Q: How does a small protein grip a site that mixes greasy helices with a sheet carrying both hydrophobic and charged side chains?

A: It has to cover the nonpolar patches while finding partners for the charges. Here the site belongs to a DUF3887 domain-containing protein from Deinococcus peraridilitoris. All the structures and effects that follow are a model's predictions, plausible but untested by experiment.

Q: The target sequence is MKFSLATRLLSSGLLRPGLLCACLLSGGQGLAQSPAPNPVRPAQSAPEATERVTRQGRSVVQQFYAVKIDSVWATFTPELRASLGSLAAFRAYREAGVREYGAETRVLSERLLEADGLRYYVRTAVFERHPGQAWSVIVGFDAKNRVAAFTILLAGELEEEEVRT

The starting design, an 80-residue minibinder, is MSPKERFLAKLREHGITMREIREEARDMSEEEVEELFKSILRAVGFPFKVKAFRLNEDTFLLIFSKDGNPFFMLFDRRAQ

In silico complex, binder last:
């Protein structure tokens, strides 16, 4: 007998919601604490932090597009550099991308995301030699604002009316 | 074998297809898609964290991580 994916997941099942709500945990500790005075921290609003990460992400992508590969590479963590191999390999990757895809012609979206200690700038765009495809350029920043993740993924195919061919 | 390829192999071993996942996710919110993939990871014994981020109506960026090392999948619930 075949069951839906949801049923199979539940019945295989030790699908325990590992959800203890974080607020439940916080509520259990509050009365005994005497807060030390915190040092004054610079106030930084969410819109200002968002604007800064957006500017940083755009800058990395624009330098990558302009084949300023030494400048981009200089922003990478050692771990990211090791995963990409070498500066020469990264340069060859970008130069092949220039030949295969051409210039970015339309930006569909820009998103800021956070996961597991990294802040991501995600730019989804269309390139001139592949107008029927959307690609996402993903730049992940660590807490020291170094680039710790850099990848480009096919995000999907565009409908005919979106392509306007 | 890359971590993405290992994840896909785990799905095959457990008889889970991307088509089934797309069908299950058809009307899910971002949070529900994230919980779906968390459930799948537990079911196949693939010890990564996952976060899901909606990019448009049908497309989600999935960020899988283990020990600070991420890999990415674009999940399009309308793909064939």
């Amino acid at each position: 007998m075949k069951f839906s994916l949801a049923t199979r997941l539940l019945s295989s099942g030790l699908l325990r919601p590992g959800l203890l709500c974080a607020c439940l945990l916080s509520g259990g500790q509050g009365l005994a604490q005497s807060p030390a005075p915190n040092p004054v921290r610079p106030a930084q609003s969410a819109p200002e932090a968002t604007e800064r990460v957006t500017r940083q992400g755009r800058s990395v992508v624009q330098q990558f597009y302009a084949v300023k590969i030494d400048s981009v590479w200089a922003t990478f963590t050692p771990e990211l550099r090791a995963s990409l191999g070498s500066l020469a390999a990264f340069r060859a990757y970008r130069e092949a991308g220039v030949r295969e895809y051409g210039a970015e012609t339309r930006v569909l979206s820009e998103r800021l995301l956070e996961a597991d200690g990294l802040r991501y700038y995600v730019r989804t765009a269309v390139f001139e030699r592949h107008p029927g495809q959307a690609w996402s350029v993903i730049v992940g920043f660590d807490a020291k604002n170094r680039v710790a993740a850099f990848t480009i993924l096919l995000a999907g195919e565009l409908e005919e009316e979106e392509v306007r061919t | 074998m890359s971590p993405k390829e290992r994840f896909l192999a785990k799905l095959r071993e457990h008889g889970i297809t991307m088509r089934e996942i797309r069908e299950e996710a058809r009307d899910m919110s971002e949070e529900e898609v994230e919980e779906l993939f968390k459930s799948i990871l537990r079911a196949v014994g693939f010890p990564f964290k996952v976060k899901a981020f909606r990019l448009n109506e049908d497309t989600f960026l999935l960020i899988f991580s283990k020990d600070g090392n991420p890999f990415f999948m674009l999940f399009d619930r309308r793909a064939q």

What does the first round, G15Y+L61I, do?

A: Binder G15, in a loop, makes a backbone hydrogen bond to target R8, and L61, on strand 2, rests against target I138. The mutant ranks lower and is dropped. Y15 keeps the bond and I61 touches both V122 and I138, but the binder settles differently. Those contacts don't explain the loss, and neither mutation can be blamed alone.

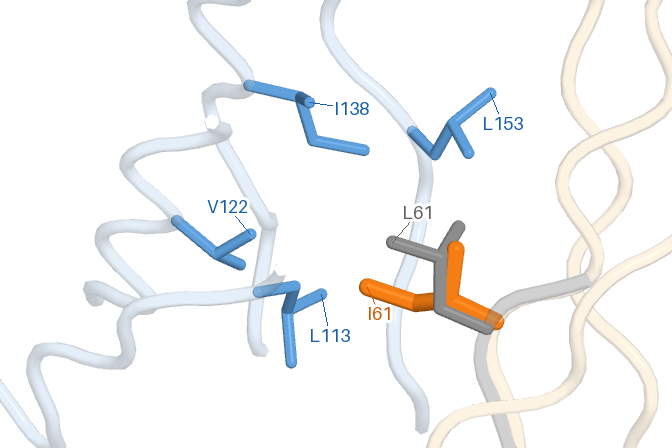
L61I in orange, with the old side chain in gray and target L113, V122, I138 and L153 in blue. Here and below, any dashes link polar atoms that lie close in one sampled model; the description keeps to bonds found in a majority of the models.

Q: What about E32Q+K51R?

A: Binder E32, on helix 3, has no lasting partner, while K51, on strand 1, lies against target A115. Predicted affinity increases, making this the incumbent. R51 keeps that contact and hydrogen-bonds to the target's E114 backbone, and Q32 grazes L19. Arginine's reach may help, though the credit belongs to the pair.

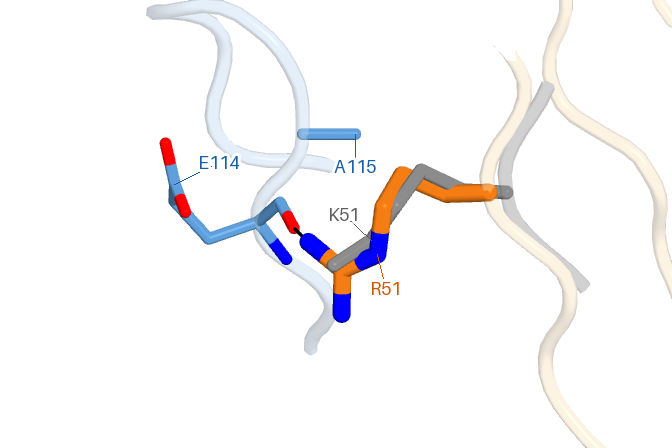
K51R beside target E114 and A115.

Q: And P70R?

A: Binder P70, on strand 3, touches target L118. The mutation is predicted to be beneficial and is kept. R70 still touches L118. Elsewhere, binder E30 gains a salt bridge to target R111 and binder L55 meets V122, while binder F72 leaves A149. Removing proline may let the strand sit better.

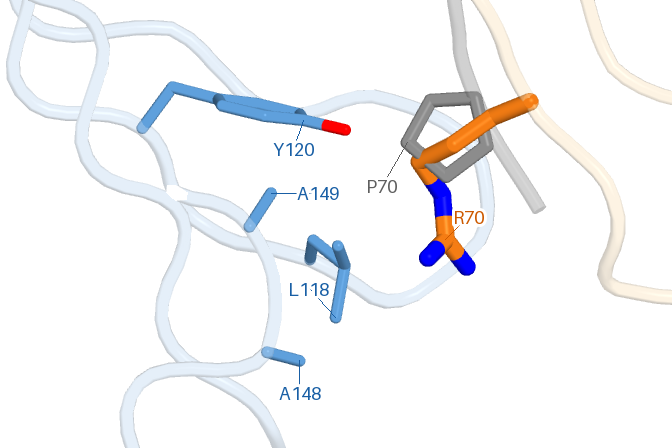
P70R with target L118, Y120, A148 and A149.

Q: How does S39F fare?

A: Binder S39, on helix 3, hydrogen-bonds to the target's L14 backbone and touches L15. The change is predicted to be neutral, so the incumbent stays. F39 nestles among L9, L15 and L20, but both S39 and binder R42 lose their bonds to L14. Added burial may merely offset those losses.

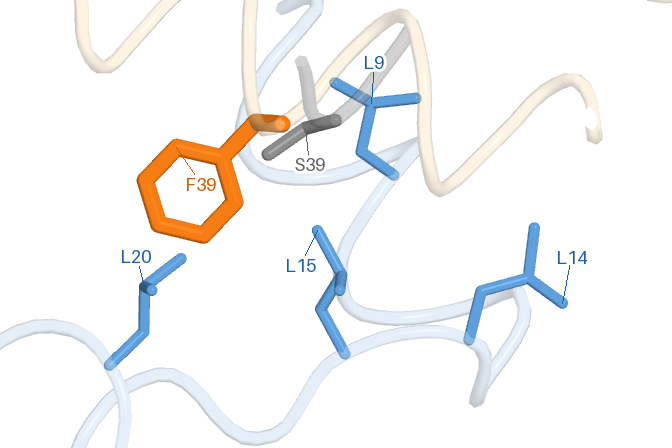
S39F among target L9, L14, L15 and L20.

Q: What happens with E24L+A43Y?

A: Binder E24, on helix 2, contacts target A6, and A43, on helix 3, only brushes L9 and L14. Predicted affinity is about unchanged, and neither is kept. L24 covers L5 and A6, and Y43 spreads over R8, L9, S12 and L14, while binder I21 loses L5. More contact here brings no clear reward.

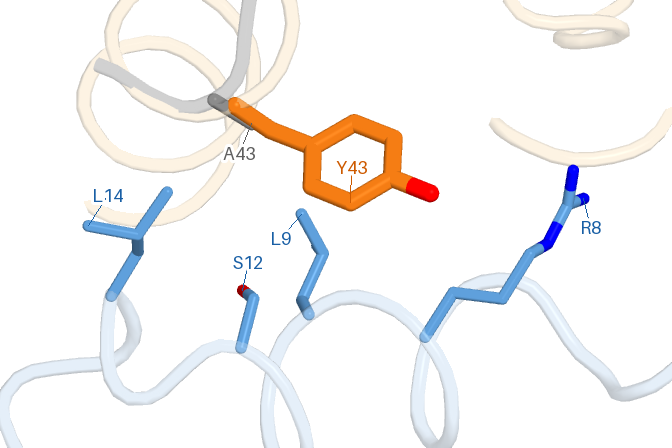
A43Y with target R8, L9, S12 and L14.

Q: What of G15V+R51M?

A: Binder G15 bonds through its backbone to target R8, and R51 now simply leans on A115. The variant ranks about level and is set aside. V15 preserves the bond, while M51 touches A115 and target R41, which also gains a salt bridge to binder E34. In this pairing, position 51 seems not to need a charge.

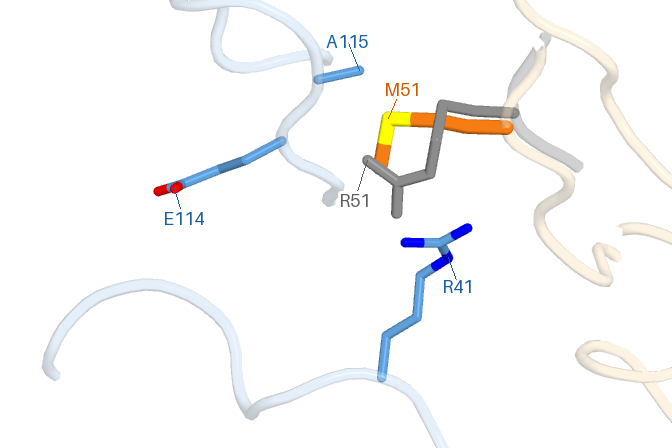
R51M near target R41, E114 and A115.

Q: And S29D+F53D?

A: Binder S29 is a loop residue with no regular partner, whereas F53, on strand 1, covers target L113 and A115. This design is expected to be a far weaker binder and is discarded. D29 finds no partner either. D53 touches L113 and forms a salt bridge with R111 but gives up A115, and binder L55 loses V122. Trading a ring for a charge on a hydrophobic patch is the likely cost, although D29 may contribute.

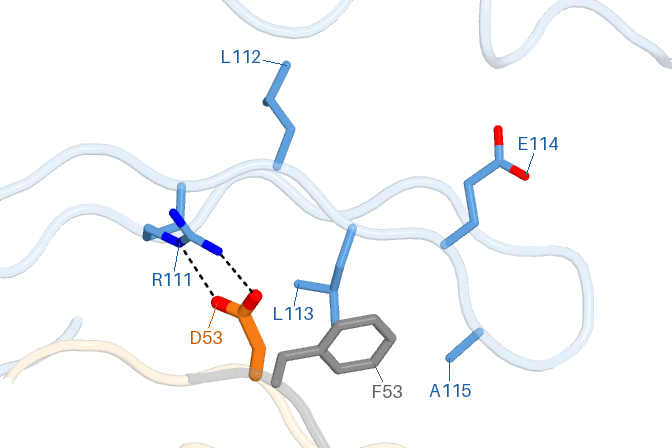
F53D against the target stretch from R111 to A115.

Q: What does I21Y do?

A: Binder I21, on helix 2, sits against target L5. The predicted effect is neutral, leaving the incumbent in place. Y21 has no persistent contact, the binder repositions, and its I16 and E24 come away from L5 and A6. This helical contact may contribute little.

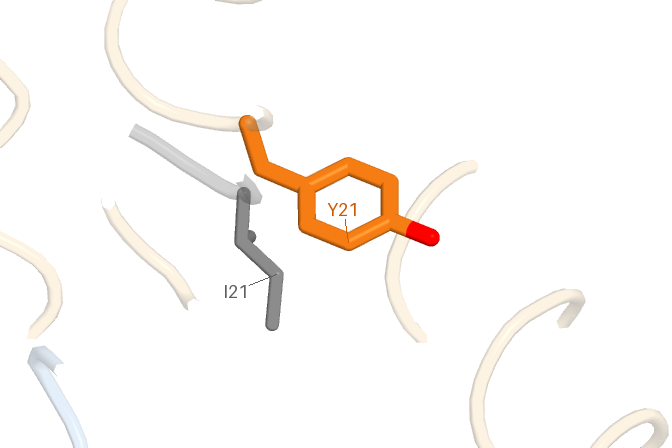
I21Y, with the old binder overlaid on the new pose and no target residue near enough to draw.

Q: What about E30D?

A: Binder E30, on helix 3, forms the salt bridge with target R111. The mutant ranks about the same and is not adopted. The shorter D30 loses the bridge, and the binding arrangement moves. That ion pair therefore looks dispensable, perhaps because water competes for it.

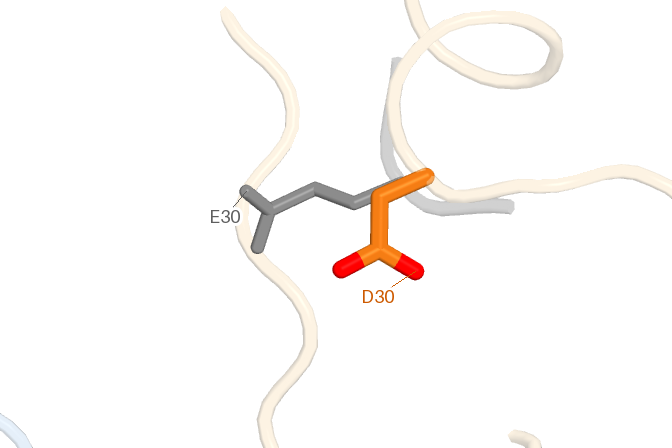
E30D, with the old binder superimposed on the new pose and no target residue within drawing range.

Q: How does I21R+F53V turn out?

A: Binder I21 touches target L5, and F53 spans L113 and A115. The pair is predicted to bind more weakly, so the incumbent holds. R21 finds no partner, and V53 contacts R111 and L113 without A115. The binder shifts, losing the links from its G15 and E20 to target R8. Either mutation could be responsible.

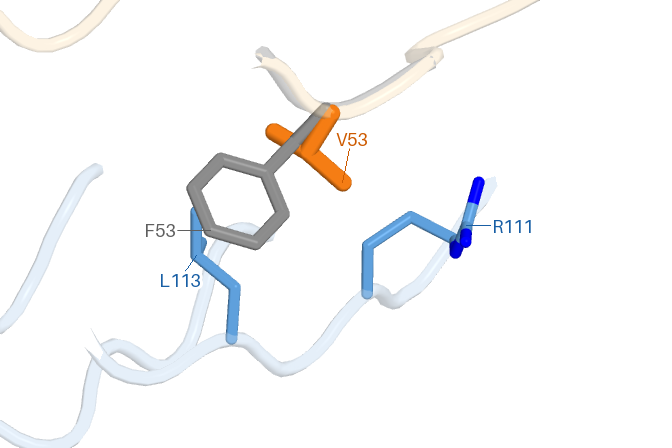
F53V near target R111 and L113, with the old binder overlaid on the new pose.

Q: And M28W+S65R?

A: Binder M28, in a loop, contacts target L19, and S65, on strand 2, hydrogen-bonds to D116. Predicted affinity hardly moves, and both are left behind. W28 meets C23 instead, while R65 lies against D116 without a salt bridge. The pair appears to swap contacts for others of similar worth.

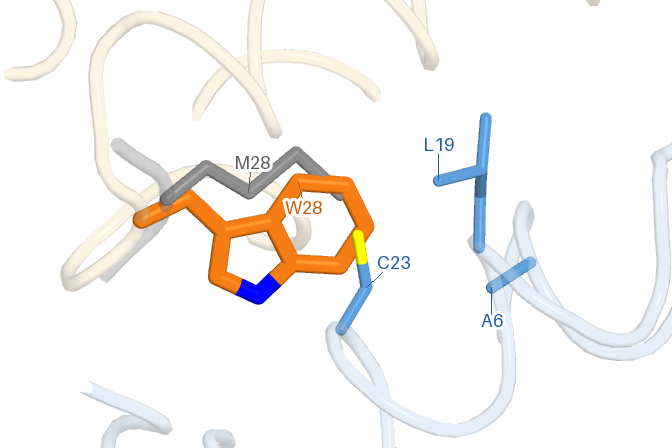
M28W with target A6, L19 and C23.

Q: What about F53M by itself?

A: Binder F53 again starts on target L113 and A115. The mutation is predicted to be deleterious and is rejected. M53 reaches R111, L112, L113 and V122 but misses A115, and binder S39 loses L14 and L15. Aspartate, valine and methionine all abandon A115, which suggests the broad, rigid ring suits this surface. Only this round isolates the position.

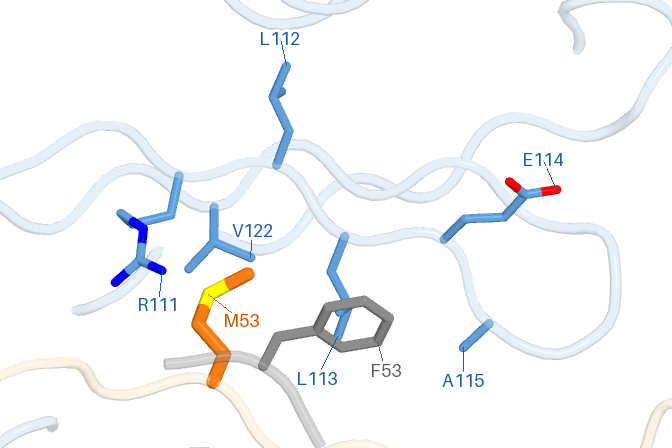
F53M with target R111 through A115, and V122.

Q: What comes of S39A+F72Y?

A: Binder S39 bonds to the target's L14 backbone and touches L15, while F72, on strand 3, contacts Y120, I138 and T151. The design is predicted to bind more tightly and becomes the incumbent. A39 retains only L15. Y72 stays on Y120 and T151 and adds a hydrogen bond to Y120. Binder E20 gains a salt bridge to target K2 and binder E24 bonds to the A6 backbone, though binder S65 loses its bond to D116. The new hydroxyl is a plausible cause, but A39 arrives with it.

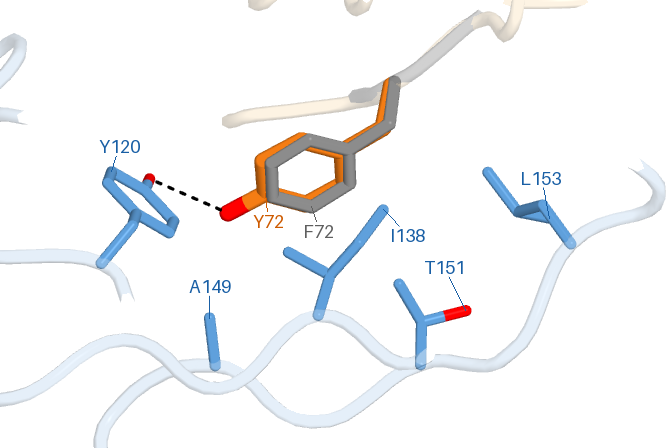
F72Y with target Y120, I138, A149, T151 and L153.

Q: And A43I+Y72L?

A: Binder A43 skims target L9 and L14, and Y72 lies on Y120 and T151, hydrogen-bonding to the former. Predicted affinity decreases sharply, so the incumbent remains. I43 sits more firmly on those leucines, but L72 touches only I138, and binder E20 loses its bridge to target K2. Losing both ring and hydroxyl probably matters, though I43 is not cleared.

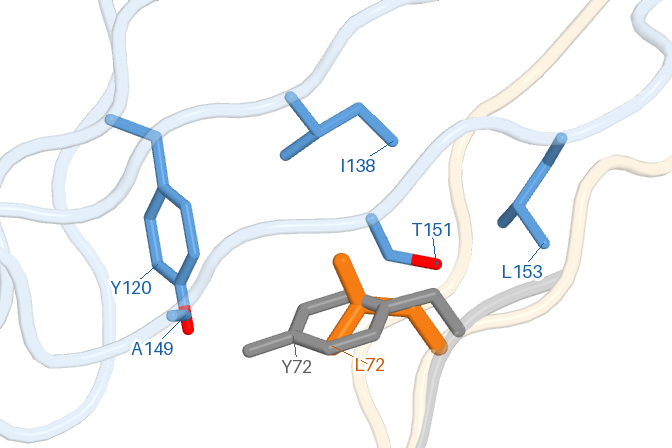
Y72L beside target Y120, I138, A149, T151 and L153.

Q: What about E24A+Y72F?

A: Binder E24 touches target A6 and bonds to its backbone, while Y72 bonds to Y120 and contacts T151. This variant ranks lower and is dropped. A24 merely grazes L5, and F72 covers Y120, I138 and T151 without the hydrogen bond. That fits a useful hydroxyl, but the lost A6 bond could also explain it.

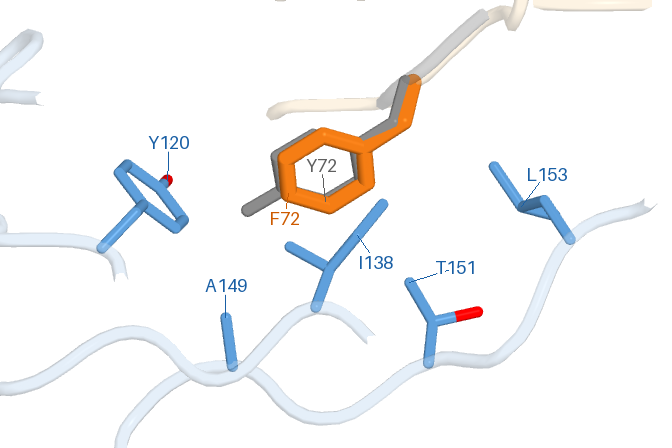
Y72F among target Y120, I138, A149, T151 and L153.

Q: Which design comes out best?

A: The one carrying E32Q+S39A+K51R+P70R+F72Y, which is expected to be a far stronger binder than the start. Its interface is confidently modelled, with binder R70 now forming a salt bridge to target D116.

Its sequence is MSPKERFLAKLREHGITMREIREEARDMSEEQVEELFKAILRAVGFPFKVRAFRLNEDTFLLIFSKDGNRFYMLFDRRAQ

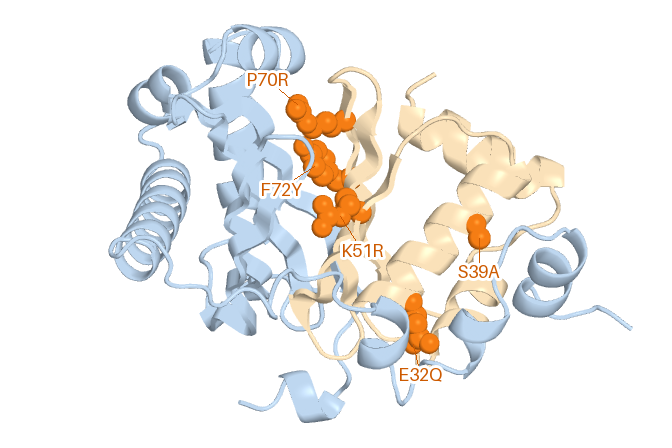
The final complex, with the target pale blue, the binder pale orange and side chains that differ from the start as orange spheres.

Q: So what does this target want from a binder?

A: The predictions favor a well-covered target sheet. On the binder, that means phenylalanine at 53 over L113 and A115, and an aromatic at 72, probably tyrosine, against Y120 and T151. Binder L55, L61, I63 and L74 supply the surrounding hydrophobic contacts, and the backbones of binder R54 and L55 bond to target R111 and S109. Arginine is preferred to proline at binder 70, near target D116 and L118.

The predictions argue against smaller, flexible or charged replacements at binder 53 and, less directly, against removing the ring at 72. Extra bulk at binder 21, 28, 39 or 43, facing the target's leucine-rich helical region, brings no predicted gain in these rounds.